The starting design is a 65-residue helical minibinder that lies across a β-sheet of its target, holo-[acyl-carrier-protein] synthase from Gammaproteobacteria. All binding outcomes here are predictions drawn from modeled complexes of the two proteins, so neither structures nor affinities are measured.

Target: MMPTGTGIDIVEVERIKTILAQKNGPRFMQKILHASEISECQSYSNQAAYVAKRFAVKEAMAKALGTGIGTQLAFTDMYVEHDALGKPELKFTQDCTQRLNLQDKHVLLSIADEAAYAVAHVMLFAK

Starting design: QSFEAKIKGMKGDELEILYRLIEKLLKNDKLFNSSASSFSDEEKKQLRELLKQQKKIIEEYLKAQ

A model of the two together, with the target as the first chain:
Amino acid sequence: MMPTGTGIDIVEVERIKTILAQKNGPRFMQKILHASEISECQSYSNQAAYVAKRFAVKEAMAKALGTGIGTQLAFTDMYVEHDALGKPELKFTQDCTQRLNLQDKHVLLSIADEAAYAVAHVMLFAK
Amino acid sequence: QSFEAKIKGMKGDELEILYRLIEKLLKNDKLFNSSASSFSDEEKKQLRELLKQQKKIIEEYLKAQ
């Protein structure tokens, strides 16, 4: 079995922290995070790490699909939820799912952060 | 683009982080051991082999550091 796409993205947490500290930080957050993630992020003490992980995930997914971020796949079309065991799962709006036929794909997501970096690995497989 | 091409420019610490992520995925009980998994038994076997192959490639790049 071969993946139909793979994506890896690595993001410096300090870069995100710097952007969020600027006057346009809230606008940047709104561009990257789905509404549910904006609400969740408010409960986190390290918001830069939270945003860095979401940014890395969404970039990795865009790379795996080969579309990039744009009209086919926007940052706010994607959000991360956690299952009953606390494992992250990448979710999509209904419109995005239909547009890109994501119902026909397995999406495997792994996320980690170290003090300096957020890292995401996405693999896509046909069902 | 091959997995090897995607990691070619990565630094040693970045490669170690990716290696640990792949190991975590290999140990994912929901993915491999749950009847609720979307993958068939044959697909699970093939996915394990693919992930083991990715780990081996990373190990080779780490040795070359």
């Amino acid at each position: 079995m071969m993946p139909t796409g793979t994506g890896i993205d690595i993001v410096e947490v300090e870069r995100i922290k710097t952007i969020l500290a600027q006057k346009n930080g809230p606008r940047f957050m709104q561009k990257i995070l789905h509404a549910s993630e904006i609400s969740e992020c408010q409960s986190y003490s390290n918001q830069a790490a939270y945003v860095a992980k979401r940014f890395a995930v969404k970039e990795a997914m865009a790379k795996a699909l080969g579309t990039g971020i744009g009209t086919q796949l926007a940052f706010t079309d994607m959000y991360v939820e956690h299952d009953a065991l606390g494992k992250p799962e990448l979710k999509f709006t209904q419109d995005c799912t239909q547009r890109l036929n994501l119902q026909d794909k397995h999406v495997l997501l792994s996320i980690a952060d170290e003090a300096a970096y957020a890292v995401a690995h996405v693999m896509l497989f046909a069902k | 683009q091959s997995f090897e091409a995607k990691i070619k420019g990565m630094k040693g610490d970045e490669l170690e982080i990716l290696y640990r992520l792949i190991e975590k995925l290999l140990k994912n009980d929901k993915l491999f051991n749950s009847s609720a998994s979307s993958f068939s038994d044959e697909e699970k076997k093939q996915l394990r082999e693919l992930l083991k192959q990715q780990k081996k490639i990373i190990e080779e790049y780490l040795k070359a550091q």

The binder's second helix rests on target residues including Ile10, Ala112, Val119 and His121, and forms a salt bridge to Glu114. Its fourth helix and the preceding loop cover a largely hydrophobic target patch of Met1, Pro3, Leu108, Met123 and Phe125. Each variant is made from, and compared with, the best design so far, called the incumbent.

The first variant, L21F, L25S and E43L, is predicted to bind worse. In the incumbent, binder Leu21 lies over target Ser110, Ile111, Ala112 and Val119, Leu25 meets Leu108, and Glu43 meets Met1. The variant cannot be placed reliably, so explanations are inferences: phenylalanine may crowd its site, while serine gives up hydrophobic surface.

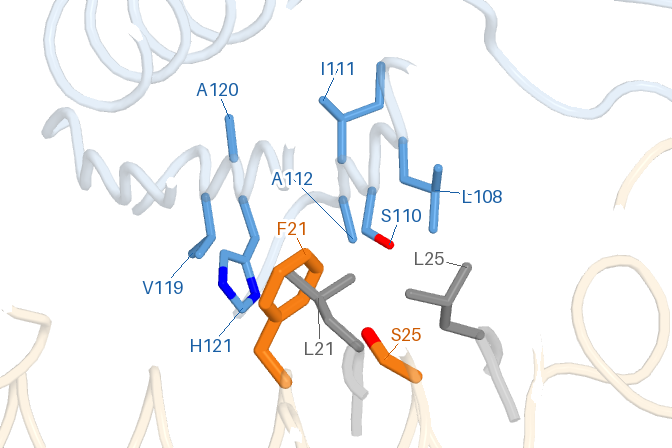
L21F and L25S near target Leu108, Ala112 and Val119, with old side chains gray, new ones orange and target residues blue. Throughout, dashed lines are the polar contacts of just the one model drawn; some don't hold up in repeat predictions, and the text doesn't count them.

With R20K, K30R and F39I, computed binding goes down. Binder Arg20 normally pairs with target Glu114, and Lys30 with Asp83 and Glu89, while Phe39 spans Met1, His106, Leu108 and Phe125. The charges survive, but their geometry changes and the aromatic ring is gone. No dependable pose shows which matters.

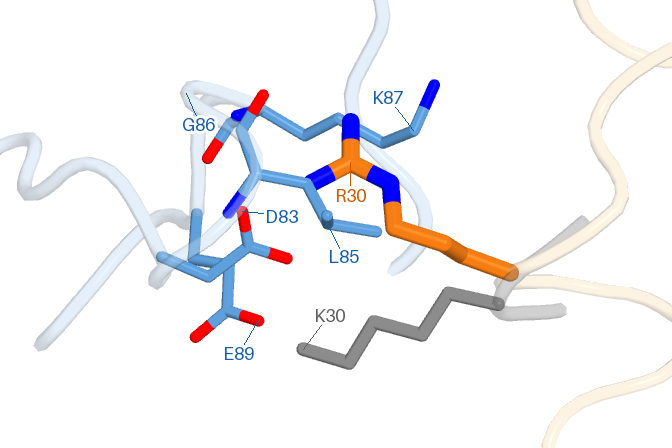
K30R near target Asp83 and Glu89, with the variant overlaid on the earlier pose.

E14S, I17R and N28K together are expected to reduce affinity. The original binder residues meet target Ile10, the Glu114 and Val119 pair, and Lys87, respectively. The new pose is uncertain, but arginine may suit a valine neighbor poorly, and the added lysine could repel target Lys87.

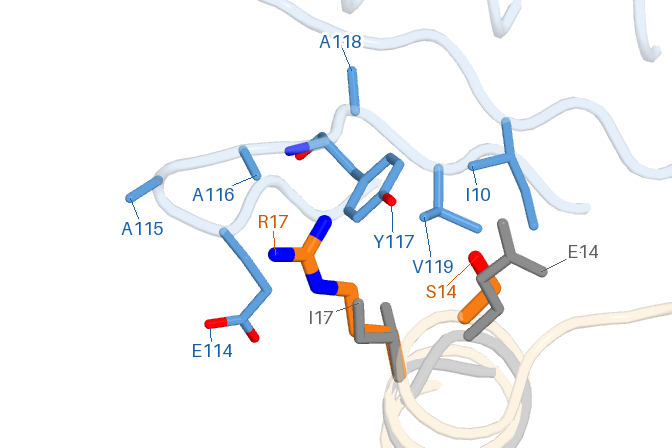
I17R and E14S near target Ile10, Glu114 and Val119, overlaid on the earlier pose.

A variant carrying N28M, F39Q and Q46L is expected to be a weaker binder. Its placement is unresolved. Glutamine puts a polar group where binder Phe39 covers hydrophobic surface, and leucine cannot reproduce the side-chain hydrogen bond from binder Gln46 to the target's Met1 backbone.

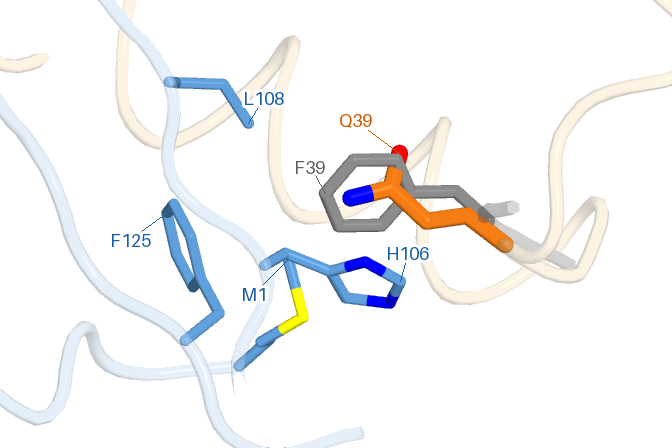
F39Q near target Met1, His106, Leu108 and Phe125, overlaid on the earlier pose.

The replacements L31F, E43D and L47D are predicted to be very harmful. In the incumbent, binder Leu31 touches target Leu108, and Leu47 sits among Met1, Leu108 and Phe125. No convincing complex emerges. Burying aspartate among those nonpolar side chains is a plausible cost, though the other replacements may contribute.

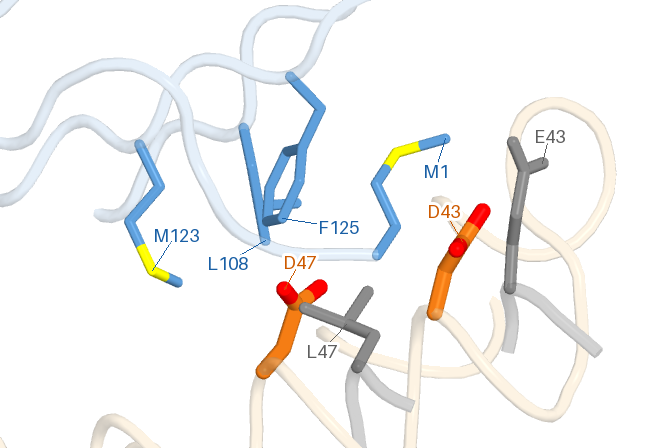
L47D and E43D with target Met1, Leu108, Met123 and Phe125.

Computed binding falls with F3L, L31K and F39L. Binder Phe3 only grazes target Ile8 and His121, whereas Leu31 and Phe39 both help cover Leu108. A charge and a smaller side chain could weaken that cover, although the variant has no trustworthy pose.

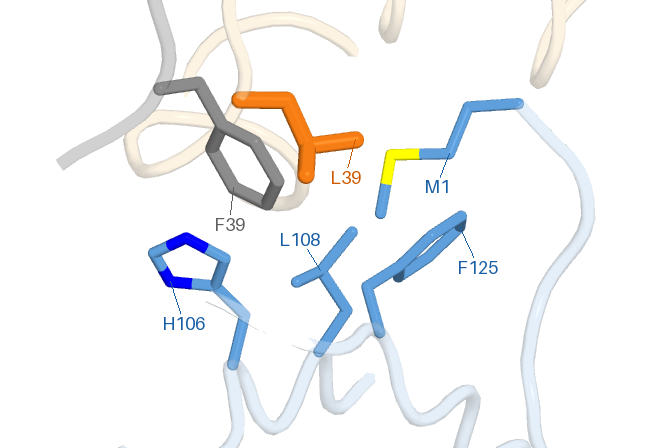
F39L beside target Met1, His106, Leu108 and Phe125.

M10S, R20M and I22L make a variant predicted to bind worse. Binder Met10 and Ile22 have only marginal contact with target Ile10 and His121. The arrangement is uncertain, but the clearest chemical loss is binder Arg20's salt bridge to target Glu114, which neutral methionine cannot form.

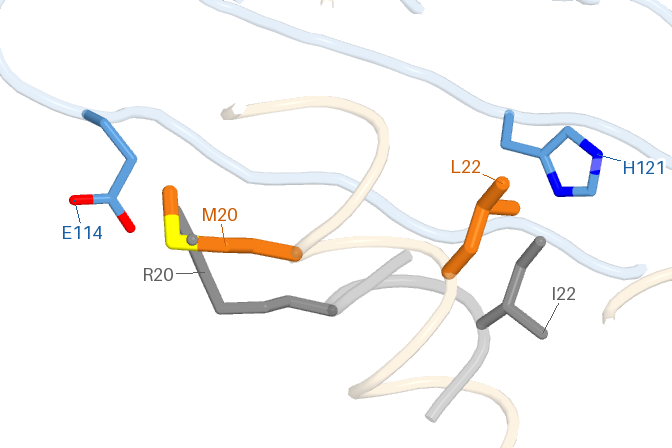
R20M and I22L with target Glu114 and His121.

Combining F3L, K6E and Q54V is expected to reduce affinity. Binder Lys6 lies against target Thr6 and donates a hydrogen bond to its backbone, a role that a glutamate side chain cannot fill. Binder Phe3 and Gln54 contact the target only lightly. Without a reliable pose, the cause stays open.

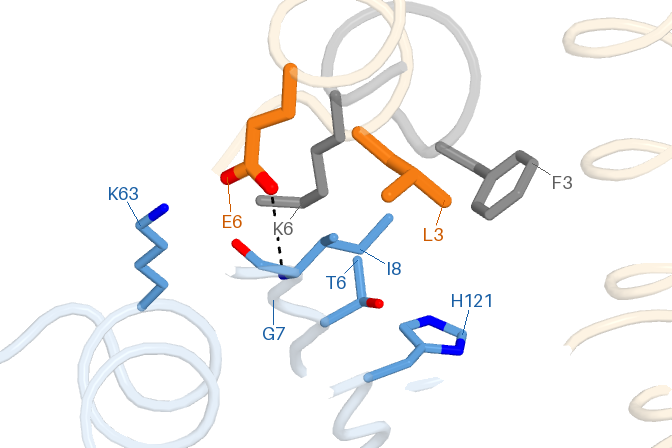
K6E and F3L near target Thr6, Ile8, Lys63 and His121.

The set I17T, F39I and Q46M is predicted to be harmless, with no clear gain, so the incumbent stays. The binder shifts: Thr17 meets target Glu114 and Tyr117, Ile39 moves to Lys87 and Leu108, and Met46 trades the Met1 contacts for Phe125. Binder Lys6 leaves target Thr6 for a salt bridge with Asp9, though near the like-charged Lys63. Gains and losses appear to cancel.

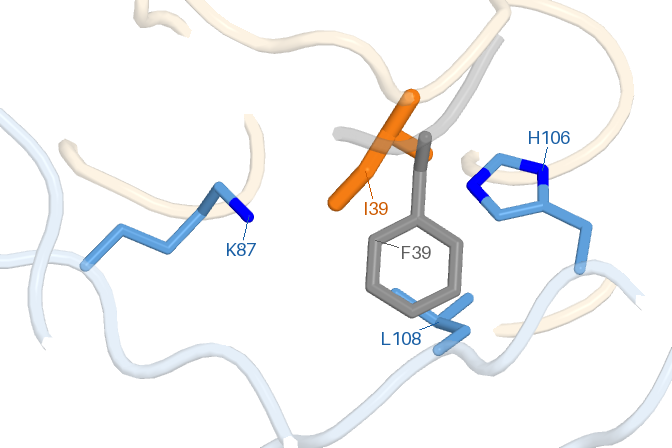
F39I near target Lys87, His106 and Leu108, with the old binder overlaid on the new pose.

E43K, L47M and Q54L are expected to give a much weaker binder. All fall in the fourth helix, reversing a charge beside target Met1, reshaping the contact with Leu108 and Phe125, and removing a polar group near His121. The model finds no credible placement, so their effects cannot be separated.

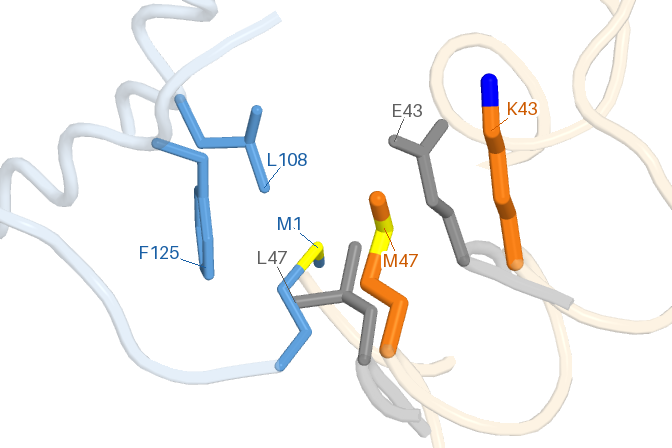
L47M and E43K near target Met1, Leu108 and Phe125, overlaid on the earlier pose.

With F3I, F39L and L47F, the design is predicted to bind worse. Binder positions 39 and 47 share target Met1, Leu108 and Phe125, and here they exchange side chains. The pose is unsettled, but the result hints that shape at each position matters beyond total hydrophobic bulk.

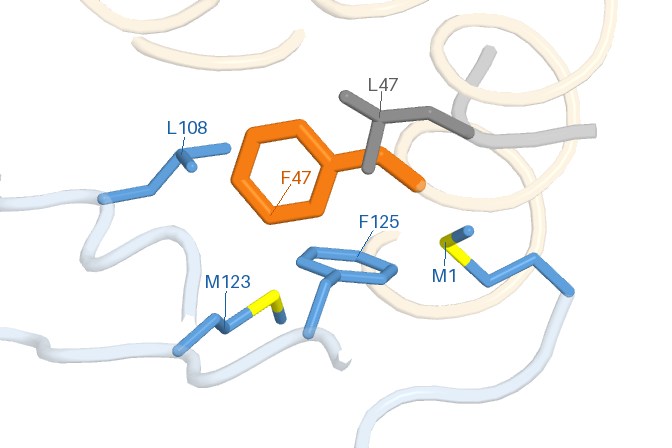
L47F with target Met1, Leu108, Met123 and Phe125.

Q1M, E16K and A64K are predicted to be helpful, and this variant becomes the incumbent. Binder Gln1 had only brushed target Thr6, and none of the new residues holds a steady target contact. The pose shifts, bringing binder Met10 against target Ile8 and Ser34 against Lys87, while Ile17 leaves Glu114 and Leu21 leaves Ile111 and Val119. The contacts do not explain the gain, which may be indirect.

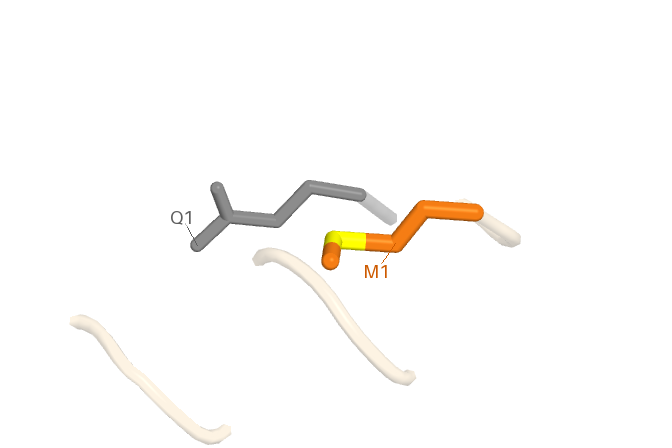
Q1M, with no target residue close enough to be drawn.

Adding S34P, L50M and L51Y sends computed binding down. Binder Met50 keeps leucine's contacts with target Pro3 and Phe125, and Tyr51 makes fuller contact with Met123, but Pro34 loosens the contact with Lys87. As the pose moves, binder Leu18 leaves target His121 for Ile8, and Lys6 loses a hydrogen bond to Thr6. Proline may disturb the third helix, though nothing isolates it.

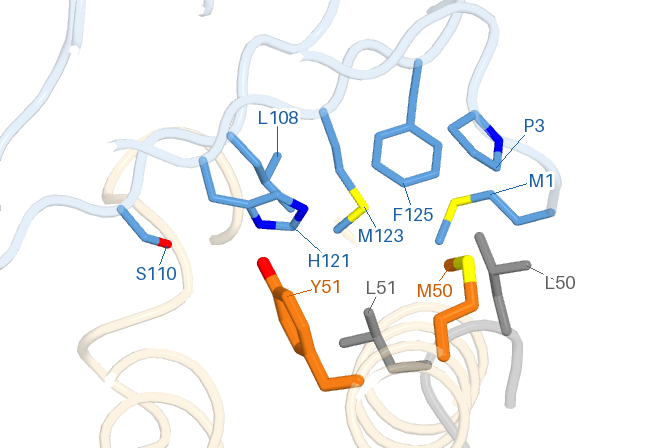
L50M and L51Y near target Pro3, Met123 and Phe125.

L31V, A36R and F39L are expected to reduce affinity sharply. Binder Leu31 has no steady target contact in this incumbent, Ala36 skims target Leu108, and Phe39 covers Met1, His106 and Phe125. No firm pose results, but arginine may be too large and polar beside Leu108, and leucine offers less surface than the ring.

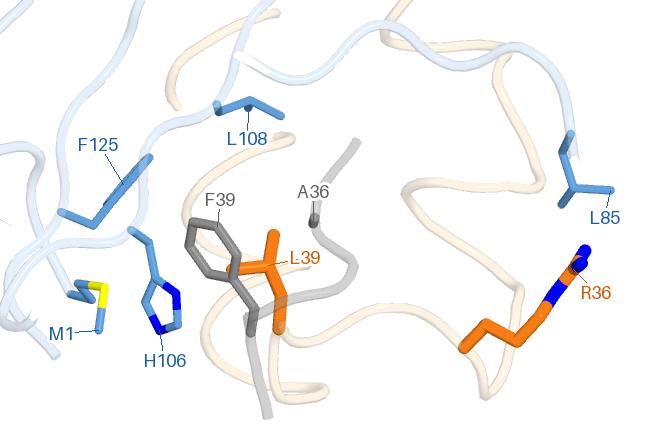
F39L and A36R near target His106, Leu108 and Phe125.

The variant with I17L, L31I and E43M is predicted to bind far worse. In the incumbent, binder Ile17 rests on target Val119, while Glu43 touches Met1 and hydrogen-bonds to His106. Methionine would forfeit that bond, but with the placement in doubt, the two subtler replacements cannot be cleared.

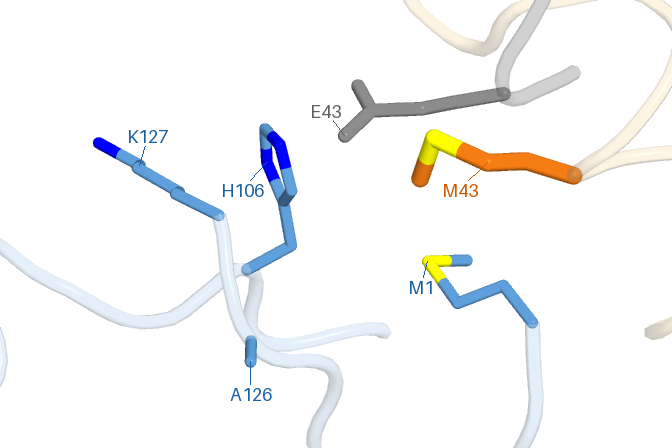
E43M near target Met1 and His106.

Computed binding drops steeply with S35E, Q46E and L47F. Binder Ser35 lies just within reach of target Leu108 and its neighbors, Gln46 meets Met1, and Leu47 meets Leu108 and Phe125. New charges and a larger ring may fit this mostly nonpolar area poorly, though no reliable complex confirms it.

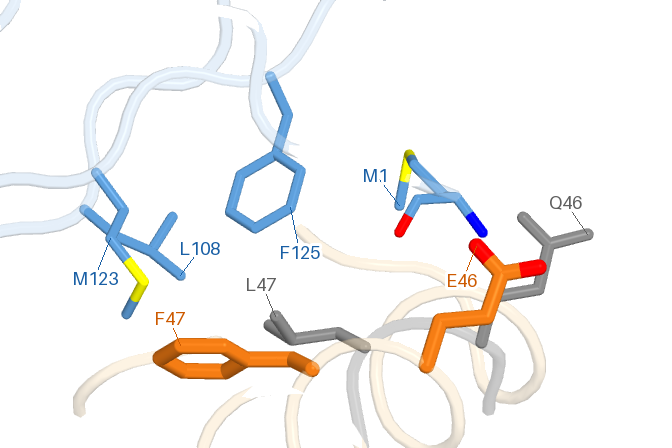
L47F and Q46E with target Met1, Leu108, Met123 and Phe125.

S35N, A36L and S38K are predicted to be very harmful as a group. Binder Ser35 and Ala36 sit lightly against target Leu108, and Ser38 hydrogen-bonds to His106 through both side chain and backbone. The variant's position is unclear; losing the Ser38 hydroxyl or crowding this stretch could be responsible.

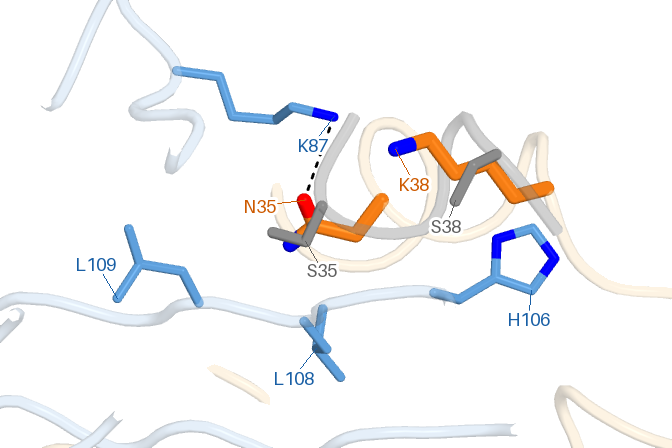
S35N and S38K near target Lys87, His106 and Leu108.

G12A, S35N and L51Y are expected to enhance affinity greatly, and the variant takes over as incumbent. Binder Tyr51 settles against target Met123, which leucine scarcely reached. Asn35 only skims the target around Leu108, and Ala12 has no steady contact but may stabilize the second helix. Elsewhere, binder Phe3 gains target Ile8, Lys6 bonds to the Lys63 backbone and Ile17 regains Glu114, while Met10 leaves Ile8 and Leu21 leaves Ala112. S35N and L51Y each appeared in a losing variant, so their value may depend on the accompanying replacements, and none earns sole credit.

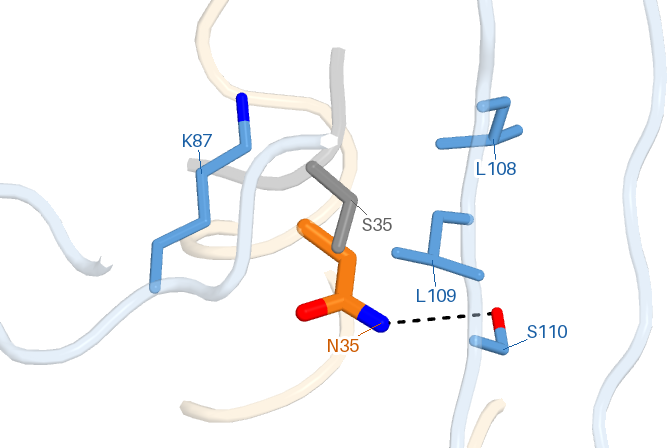
S35N with target Lys87, Leu108, Leu109 and Ser110.

N35L, F39I and Y51L yield what is expected to be a much weaker binder. Binder Leu35 makes closer contact with target Leu108 and Leu109, but Ile39 misses Met1, and Leu51 gives up Met123 and only grazes His121. Binder Lys6, Leu18 and Leu21 also lose target Lys63, His121 and Val119, respectively. New hydrogen bonds to target Lys87 and His106 apparently do not compensate.

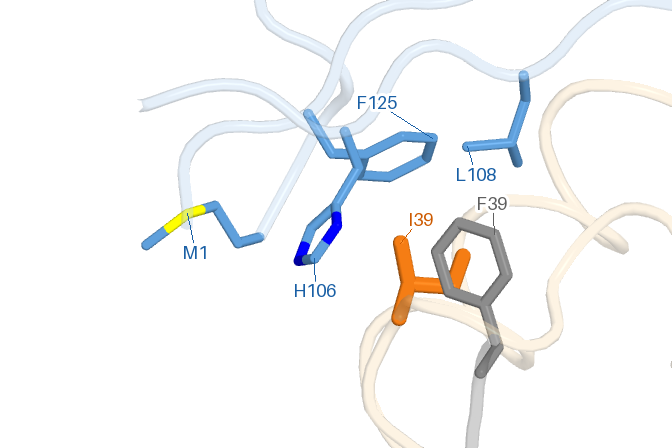
F39I beside target Met1, His106, Leu108 and Phe125.

The best design overall carries Q1M, E16K and A64K together with G12A, S35N and L51Y. It is predicted to bind far better than the start, with a confidently modeled interface.

Final design: MSFEAKIKGMKADELKILYRLIEKLLKNDKLFNSNASSFSDEEKKQLRELYKQQKKIIEEYLKKQ

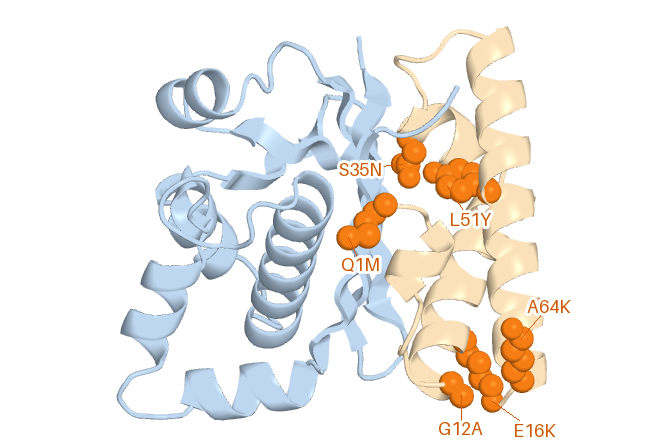
The final complex, with the target pale blue, the binder pale orange and side chains differing from the start as orange spheres.

For this target, the predictions favor broad hydrophobic cover of the sheet. Binder Phe39, Leu47, Leu50 and Tyr51 cover target Met1, Pro3, Leu108, Met123 and Phe125, best served here by aromatic rings at 39 and 51 and leucine at 47. Nonpolar Phe3, Ile17, Leu18 and Leu21 of the binder extend the cover over target Ile8, Val119 and His121. Around it, the favored design pairs binder Arg20 with target Glu114 and supplies hydrogen bonds from Lys6 to the Thr6 and Lys63 backbones, Ser37 to Lys87, Gln46 to the Met1 backbone and Gln54 to His121.

The predictions argue against adding charge over target Leu108 and Phe125, and against replacing binder Arg20, Glu43 or Leu47, since every variant that does so loses computed binding. Smaller side chains at binder position 39 at best break even, in a shifted pose. Because replacements always come in groups, these preferences are inferences about each position.